Substitutions in a nanobody against a Halonotius halobacterial output domain-containing protein

Target, the halobacterial output domain-containing protein from Halonotius (possibly one domain of it): MDATHLDDALREAFDSPAADRRVVVRQATDLAAVGKPEADRGVALSVDDIVDNLQDAPDGADLVDRWNWWLGALELAYGGYQHFTVQAKAGDPALDT

Starting nanobody, numbered sequentially like the target rather than by an antibody scheme: QVQLVESGGGLVQAGGSLRLSCAASGRNLSGTNWGWFRQAPGKERESVAAISWRGGLIHYADSVKGRFTISRDNSKNTVYLQMNSLKPEDTAVYYCAAHVRLDDGTWSNGDYWGQGTQVTVSS

Here is the predicted structure of the unmutated complex.
Amino acid sequence: MDATHLDDALREAFDSPAADRRVVVRQATDLAAVGKPEADRGVALSVDDIVDNLQDAPDGADLVDRWNWWLGALELAYGGYQHFTVQAKAGDPALDT
Amino acid sequence: QVQLVESGGGLVQAGGSLRLSCAASGRNLSGTNWGWFRQAPGKERESVAAISWRGGLIHYADSVKGRFTISRDNSKNTVYLQMNSLKPEDTAVYYCAAHVRLDDGTWSNGDYWGQGTQVTVSS
Repeated sequence: MDATHLDDALREAFDSPAADRRVVVRQATDLAAVGKPEADRGVALSVDDIVDNLQDAPDGADLVDRWNWWLGALELAYGGYQHFTVQAKAGDPALDT
Repeated sequence: QVQLVESGGGLVQAGGSLRLSCAASGRNLSGTNWGWFRQAPGKERESVAAISWRGGLIHYADSVKGRFTISRDNSKNTVYLQMNSLKPEDTAVYYCAAHVRLDDGTWSNGDYWGQGTQVTVSS
């Protein structure tokens, strides 16, 4: 999965800070690299699939909330997706990319 | 915060059908994702089916594909499991689970579970 393509697609689909996109792109890239979505669902994780699923989140959710929401659905179906959530900031200035 | 109540279990002959329901009560139910799980005696709890809030994700365990159908009614905050062509190996306690938004604005880790409903399929 192409990280630049995902970043562009998320920017087009969602009104989001660049910092939030960087974190979500990092987690999505890591998730794709371990091959778990392909093993569970029979197809490789794609940019279009991510955007389509995140658009189904509740109205008003920001990008990080949409990502964590979708991983929650995957956890119910397959298990083993919680590691890829983005934790809420706890007053920490560092969200590494 | 959220409570889940399953219903619709019972005793049925092989080849029969049952419809399970799970109703949620509480707040912050918009965006809820649902799962059905089952646990037979001496076995680990296993996923049966899952459905996302708007139905964009639907998953079935291989052992139930084509026989079970998950659905939801957003107006009633209820998820259903239609179980057809039941087999003795479907005998288990069936649990619903919900992934919900918590009062602090975070998403639950799929931690909300019902008490379970017994399904017994006789030969």

All structures and binding effects described here are computed predictions, not measurements.

1. The first variant is Trp34Phe/Ser52Ala, with the starting nanobody as the template. Trp34 in CDR1 grazes target Leu76, and Ser52 in CDR2 lightly touches target Trp69 and Ala73. The pair is predicted to weaken binding sharply. The new residues remain marginal contacts, and binder Leu57 leaves target Leu74, though new hydrogen bonds form elsewhere. These contacts hardly explain so large a drop; the original residues may support the loops from within.

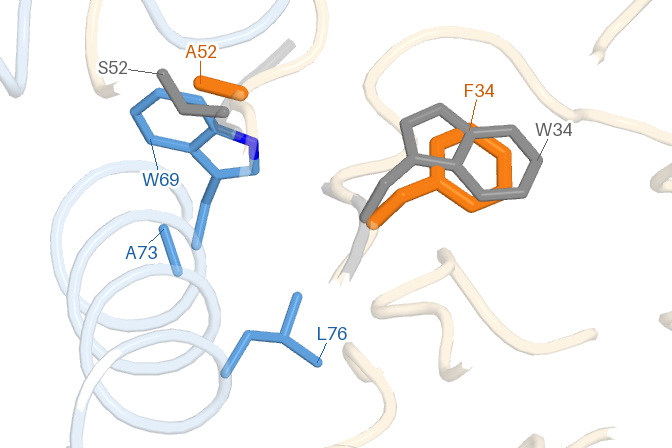
Ser52Ala and Trp34Phe near target Trp69, Ala73 and Leu76, with old side chains gray, new ones orange and target residues blue. The close-ups each come from a single predicted structure, whose polar contacts are dashed; a bond that most other predictions lack is treated as absent in the text.

2. Ala97Leu/Trp107Ile alters CDR3, where Ala97 just reaches target Leu76 and Trp107 packs against target Pro58 and Trp69. This is predicted to weaken binding greatly, and no reliable complex emerges. Isoleucine may be a poor replacement for the broad indole ring, or leucine may crowd a space suited to alanine.

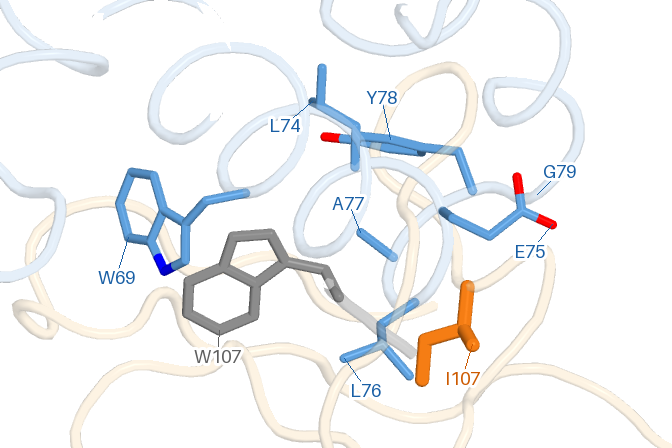
Trp107Ile laid onto the template's pose, with target Trp69, Leu74 and Leu76.

3. In Leu57Gln/Trp107Tyr, the residues replaced are Leu57 of CDR2, which lies against target Ala73 and Leu74, and Trp107, the partner of target Pro58 and Trp69. Binding is predicted to weaken considerably. The nanobody shifts, leaving Gln57 with only glancing contacts and breaking binder Gly31's hydrogen bond to Trp69. Tyr107 contacts target Asp65 and Trp69 but misses Pro58. A polar amide probably suits the Ala73 and Leu74 patch poorly, and the smaller ring may add to the cost.

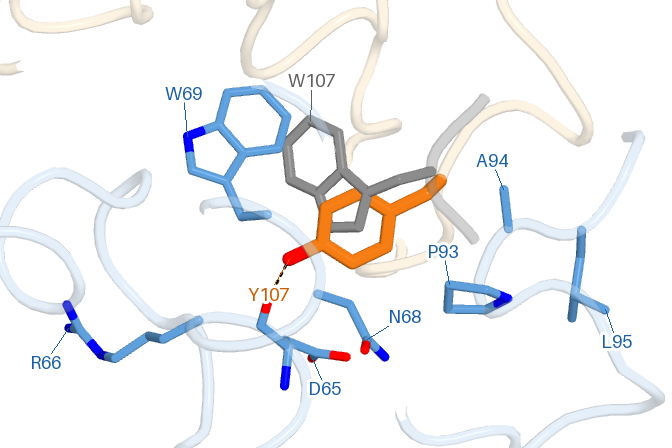
Trp107Tyr with target Asp65, Asn68 and Trp69.

4. Gly31Pro/Trp34Phe changes two CDR1 residues: Gly31, whose backbone hydrogen-bonds to target Trp69, and Trp34, at the edge of target Leu76. The variant is predicted to weaken binding by a wide margin. Pro31 packs against target Pro58 and Trp69 but loses the hydrogen bond, while binder His99 comes off Trp69 and Trp107 off Pro58. The loop may need glycine's backbone freedom, although Trp34Phe, shared with variant 1, could also be responsible.

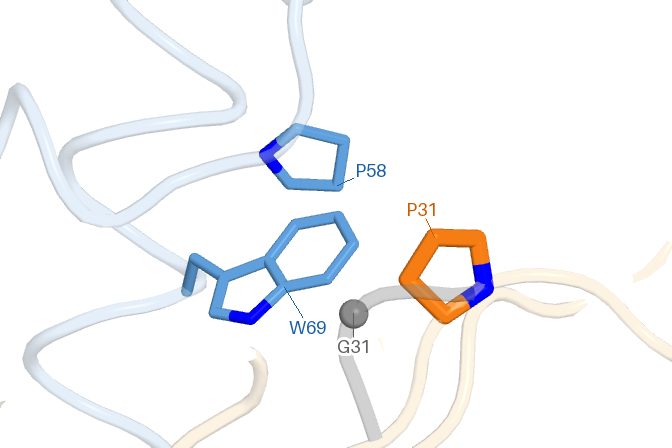
Gly31Pro beside target Pro58 and Trp69.

5. Ala50Asp/Gly56Pro falls in CDR2. Ala50 sits against target Leu76 and Ala77, and Gly56 brushes target Asn53 and Asp56. Together the substitutions are predicted to weaken binding severely, with no dependable placement for the nanobody. Burying a carboxylate against nonpolar residues is usually costly, and proline may distort a turn built around glycine.

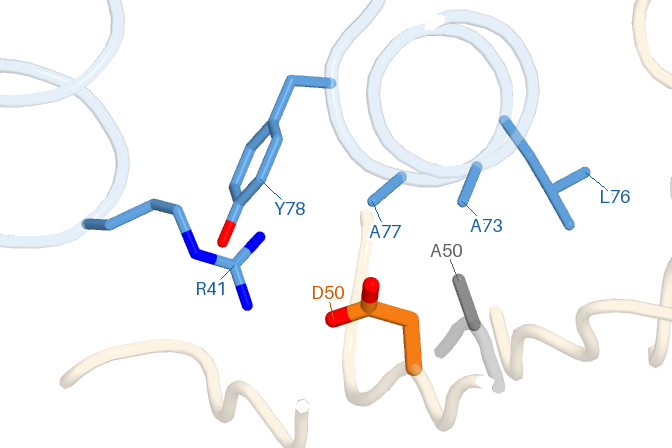
Ala50Asp near target Ala73, Leu76 and Ala77.

6. Arg54Tyr/Arg101Ser replaces two arginines. Arg54 in CDR2 rests on target Asp56 and forms a salt bridge with target Asp59, while Arg101 in CDR3 pairs with target Asp65. The change is predicted to weaken binding greatly, and the binding mode becomes uncertain. Removing positive charge opposite an acidic surface is a plausible cause, but the two arginines need not matter equally.

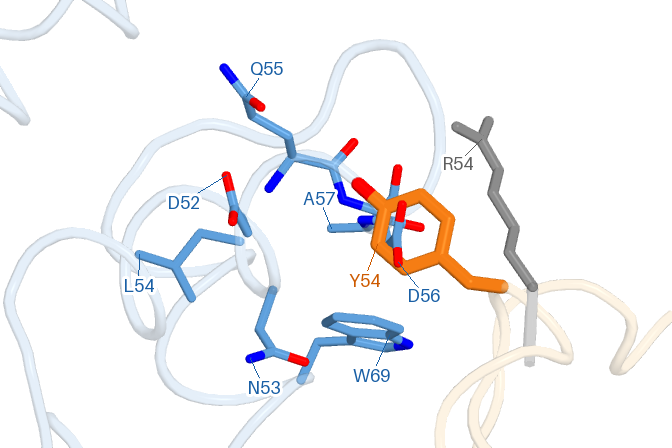
Arg54Tyr superimposed on the template's pose, near target Asp56, Ala57 and Trp69.

7. Arg54Tyr/Gly56Tyr puts tyrosines in place of Arg54, with its salt bridge to target Asp59, and Gly56, which skims target Asn53 and Asp56. Binding is predicted to weaken drastically, again without a credible complex. Binder Arg101 is intact this time, so suspicion falls on the lost charge at 54, though a large ring at 56 could itself disrupt the turn.

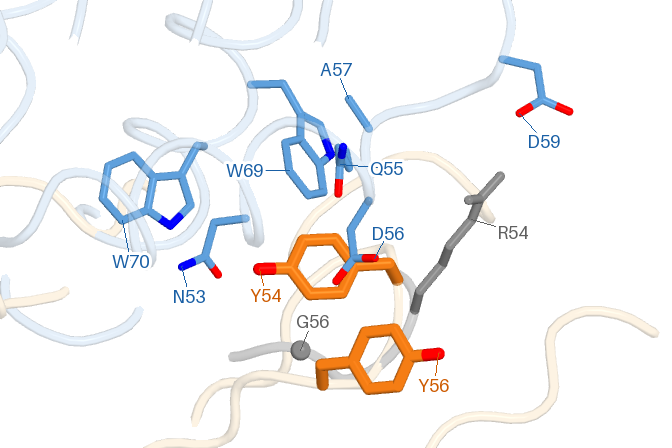
Arg54Tyr and Gly56Tyr placed on the template's pose, near target Asn53, Asp56 and Asp59.

8. Leu102Asn/Asn109Pro lies in CDR3, where Leu102 has no consistent target contact and Asn109 leans on target Gln82. This variant is predicted to strengthen binding and becomes the template. Asn102 stays off the target, while Pro109 touches both Gln82 and Thr85. Binder Trp107 gains packing and a backbone hydrogen bond with target Asn68, and framework Ser47 bonds to the backbone of target Leu76. Binder His99 leaves Leu76, and Arg101 gives up its salt bridge, which therefore looks dispensable. CDR3 may settle better overall, but neither substitution can be credited alone.

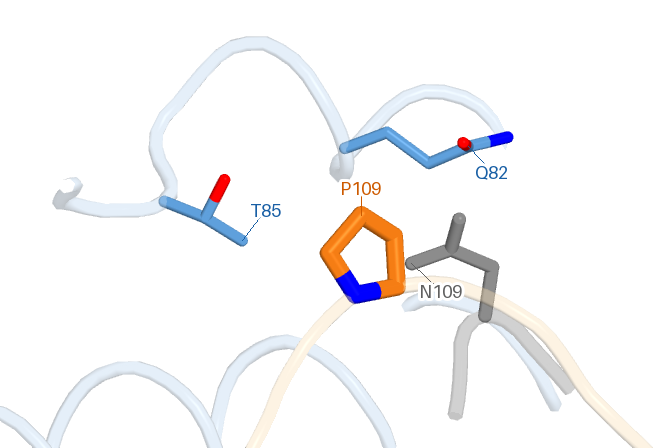
Asn109Pro with target Gln82 and Thr85.

9. Pro109Ser/Asp111Glu replaces the proline lying against target Gln82 and Thr85, along with CDR3's Asp111, which only grazes target Leu76. It is predicted to leave binding about the same, so the template stays. Ser109 keeps only Gln82, Glu111 makes no lasting contact, and binder Trp107 loses its hydrogen bond to target Asn68. Neither proline itself nor those lost contacts seem essential to the previous gain.

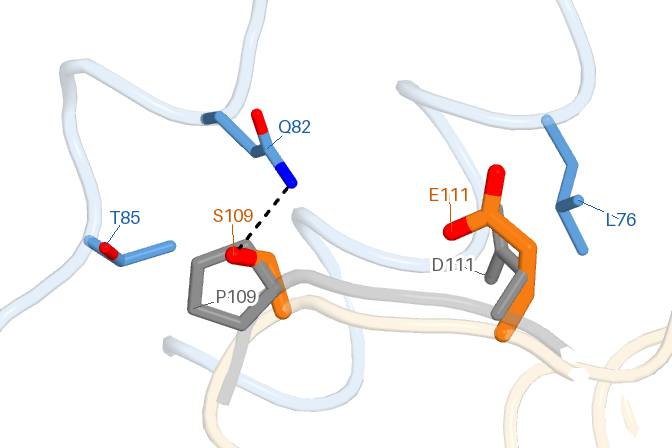
Pro109Ser and Asp111Glu near target Leu76, Gln82 and Thr85.

10. Ser52Gly/Arg54Tyr returns to CDR2. Ser52 lightly touches target Trp69 and Ala73, and in this template Arg54 hydrogen-bonds to the backbone of target Asp56 as well as pairing with Asp59. The combination is predicted to weaken binding heavily and yields no trustworthy structure. Arg54Tyr has now fared this way with three different partners, which suggests the arginine matters, although glycine at 52 could also loosen the loop.

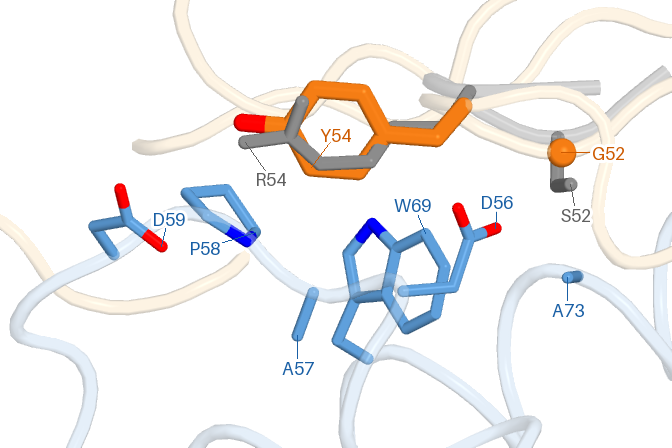
Arg54Tyr and Ser52Gly with target Asp56, Asp59, Trp69 and Ala73.

11. In Leu57Thr/Gly105Ala, Leu57 covers target Ala73 and Leu74, and Gly105 in CDR3 just meets target Asp65. Binding is predicted to weaken steeply, and the nanobody cannot be placed with confidence. Threonine is shorter and more polar than leucine and probably covers the nonpolar patch less well. The added methyl at 105 might also strain CDR3.

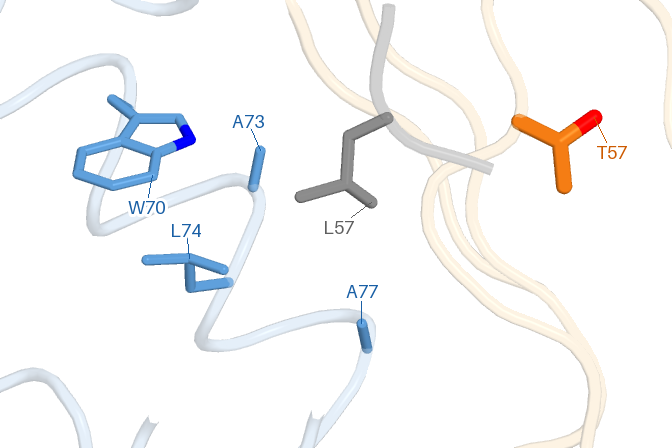
Leu57Thr overlaid on the template's pose, with target Trp70, Ala73, Leu74 and Ala77.

12. Asn33Trp/Gly56Ser enlarges two residues. Asn33 in CDR1 hydrogen-bonds to target Trp69, including its backbone, and packs against both Trp69 and Ala73; Gly56 skirts target Asn53 and Asp56. This is predicted to weaken binding greatly, leaving no convincing complex. An indole likely overfills the space that the small amide occupies against the helix, though the loss of Gly56 may contribute.

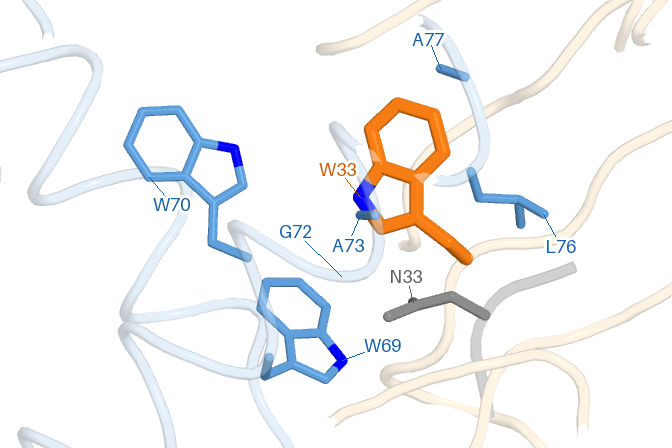
Asn33Trp among target Trp69, Gly72, Ala73 and Leu76.

13. Gly31Lys/Leu57Phe exchanges Gly31, with its backbone hydrogen bond to target Trp69, and Leu57, seated on target Ala73 and Leu74. The pair is predicted to weaken binding substantially. Phe57 keeps both contacts and adds target Ala77, but Lys31 has no stable contact, and binder Trp107 loses its packing on target Asp65 and its bond to Asn68. As in variant 4, replacing Gly31 may disturb the approach to Trp69, so phenylalanine's own effect remains unclear.

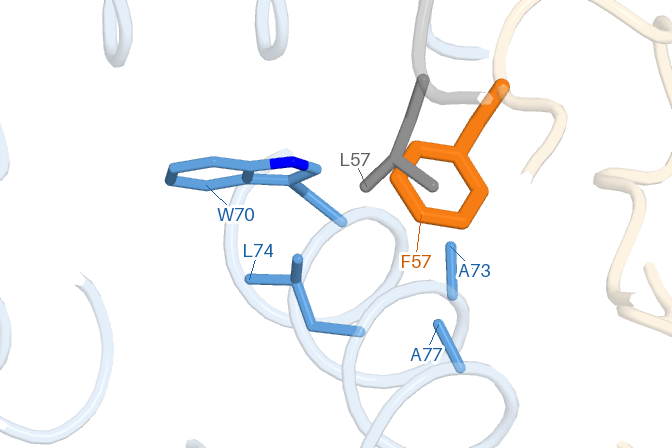
Leu57Phe with target Trp70, Ala73, Leu74 and Ala77.

14. Ser30Leu/Thr106Arg alters Ser30 in CDR1, which brushes target Pro58, and Thr106 in CDR3, which brushes target Asp65. Binding is predicted to be essentially unchanged, and the template is retained. Leu30 packs against Pro58, while Arg106 only skims target Asp65 and Asp92 and forms no salt bridge. Both positions probably lie on the rim, where larger side chains fit but add little.

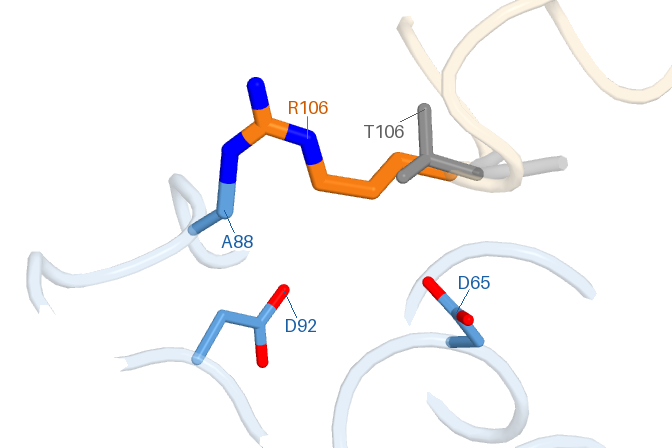
Thr106Arg near target Asp65, Ala88 and Asp92.

15. Pro109Ile/Asp111Leu replaces Pro109, which contacts target Gln82 and Thr85, and Asp111, at the fringe of target Leu76. These substitutions are predicted to strengthen binding, and both join Asn102 in the new template. Ile109 keeps the proline's contacts and extends to target Leu71, Gly72 and Glu75. Leu111 packs against Leu76, and binder Trp107 adds a backbone hydrogen bond to target Asp65. Since polar replacements at the same positions were neutral in variant 9, added nonpolar packing is the likely reason, though each residue's share is unknown.

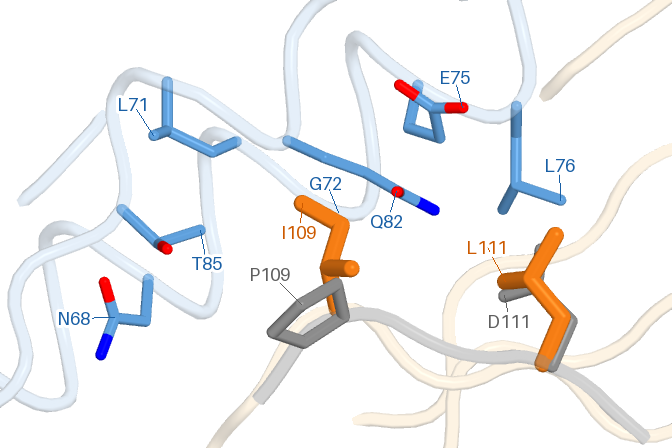
Pro109Ile and Asp111Leu with target Leu71, Gly72, Glu75, Leu76, Gln82 and Thr85.

16. Ser30Ala/Asn33His is in CDR1, where Ser30 lightly touches target Pro58, and Asn33 bonds to the backbone of target Trp69 while packing against it and Ala73. The variant is predicted to weaken binding markedly. Ala30 remains peripheral, and His33 actually gains contacts, including target Gly72. However, binder Arg54 loses its salt bridge, His99 leaves Trp69, and Ser47 loses its bond to target Leu76. The larger ring may wedge the surfaces apart, consistent with variant 12.

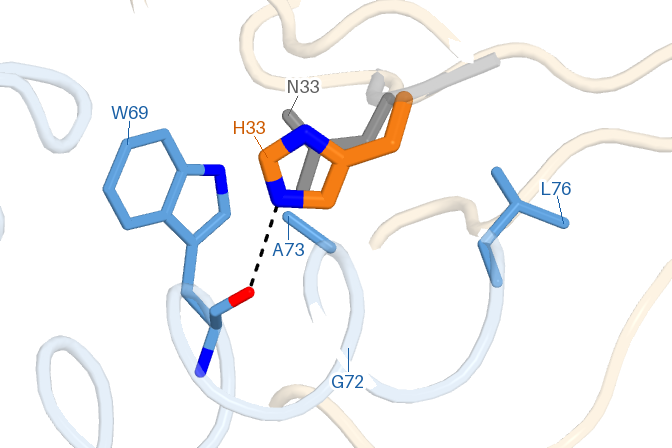
Asn33His with target Trp69, Gly72, Ala73 and Leu76.

17. Ser30Ile/Trp107His pairs the same light contact with target Pro58 and an extensive one: Trp107 now packs against target Pro58, Asp65, Asn68 and Trp69, and its backbone bonds to Asp65 and Asn68. Binding is predicted to weaken sharply. Ile30 still only grazes Pro58. His107 touches target Val64 and hydrogen-bonds to Asp65 and Asn68, but no longer covers Pro58 or Trp69. As with isoleucine and tyrosine, the side chain is probably too small to replace the indole.

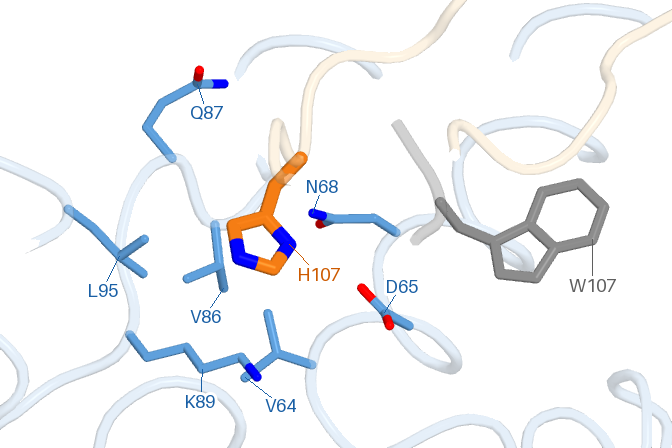
Trp107His, with the template laid onto the new pose, near target Val64, Asp65 and Asn68.

18. Arg54Phe/His59Asp replaces Arg54, which engages target Asp56 and Asp59, and CDR2's His59, which lies against target Ala77 and Tyr78. This is predicted to weaken binding greatly. Phe54 moves to target Ala57 and Pro58, abandoning both aspartates. The binder's new Asp59 hydrogen-bonds to Tyr78 but loses Ala77, and Trp107 loses its backbone bonds. Removing a positive charge while adding a negative one likely suits this acidic target poorly.

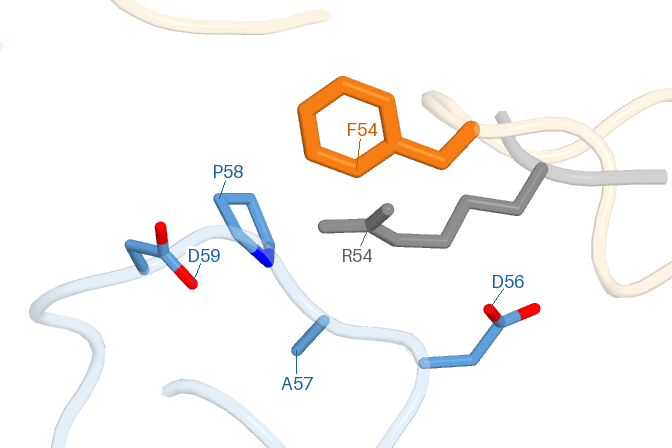
Arg54Phe with target Asp56, Ala57, Pro58 and Asp59.

The best design overall is variant 15, which carries Leu102Asn/Asn109Ile/Asp111Leu relative to the start. It is predicted to bind more strongly than the starting nanobody, with a confidently modelled interface.

Its sequence: QVQLVESGGGLVQAGGSLRLSCAASGRNLSGTNWGWFRQAPGKERESVAAISWRGGLIHYADSVKGRFTISRDNSKNTVYLQMNSLKPEDTAVYYCAAHVRNDDGTWSIGLYWGQGTQVTVSS

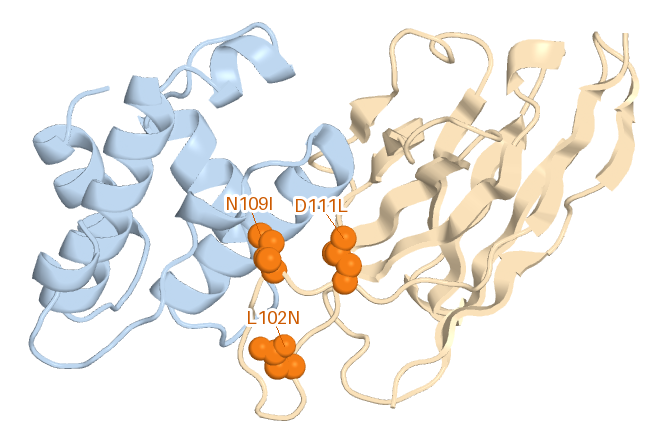
The whole final complex, with the target pale blue, the binder pale orange and side chains that differ from the start as orange spheres.

The predictions favor a binder that covers the target helix around Trp69, Ala73 and Leu76 with closely fitted side chains. At Trp69, that means Gly31 for its backbone hydrogen bond, a small amide at 33, and a full indole at 107 that also reaches target Pro58, Asp65 and Asn68, with binder His99 alongside. Binder Phe37, Ala50, Leu57 and His59 cover the largely nonpolar stretch from target Ala73 to Tyr78, while Ser47 bonds to its backbone. Trp53 rests on target Ala57 and Pro58, and the neighboring Asp56 and Asp59 appear to want arginine at 54. Aliphatic side chains are favored at 109 and 111, toward target Leu71, Thr85 and Leu76, whereas positions 30 and 106 seem tolerant.

The predictions argue against aromatic replacements for Arg54, smaller residues at 107, bulk at 33, polar or charged residues at 50 and 57, and replacing Gly31 or Gly56. Trp34 and Ser52 also seem worth keeping despite their slight contacts. Because every variant changes two residues, these preferences are inferences, firmest at 54 and 107, where several pairings agree.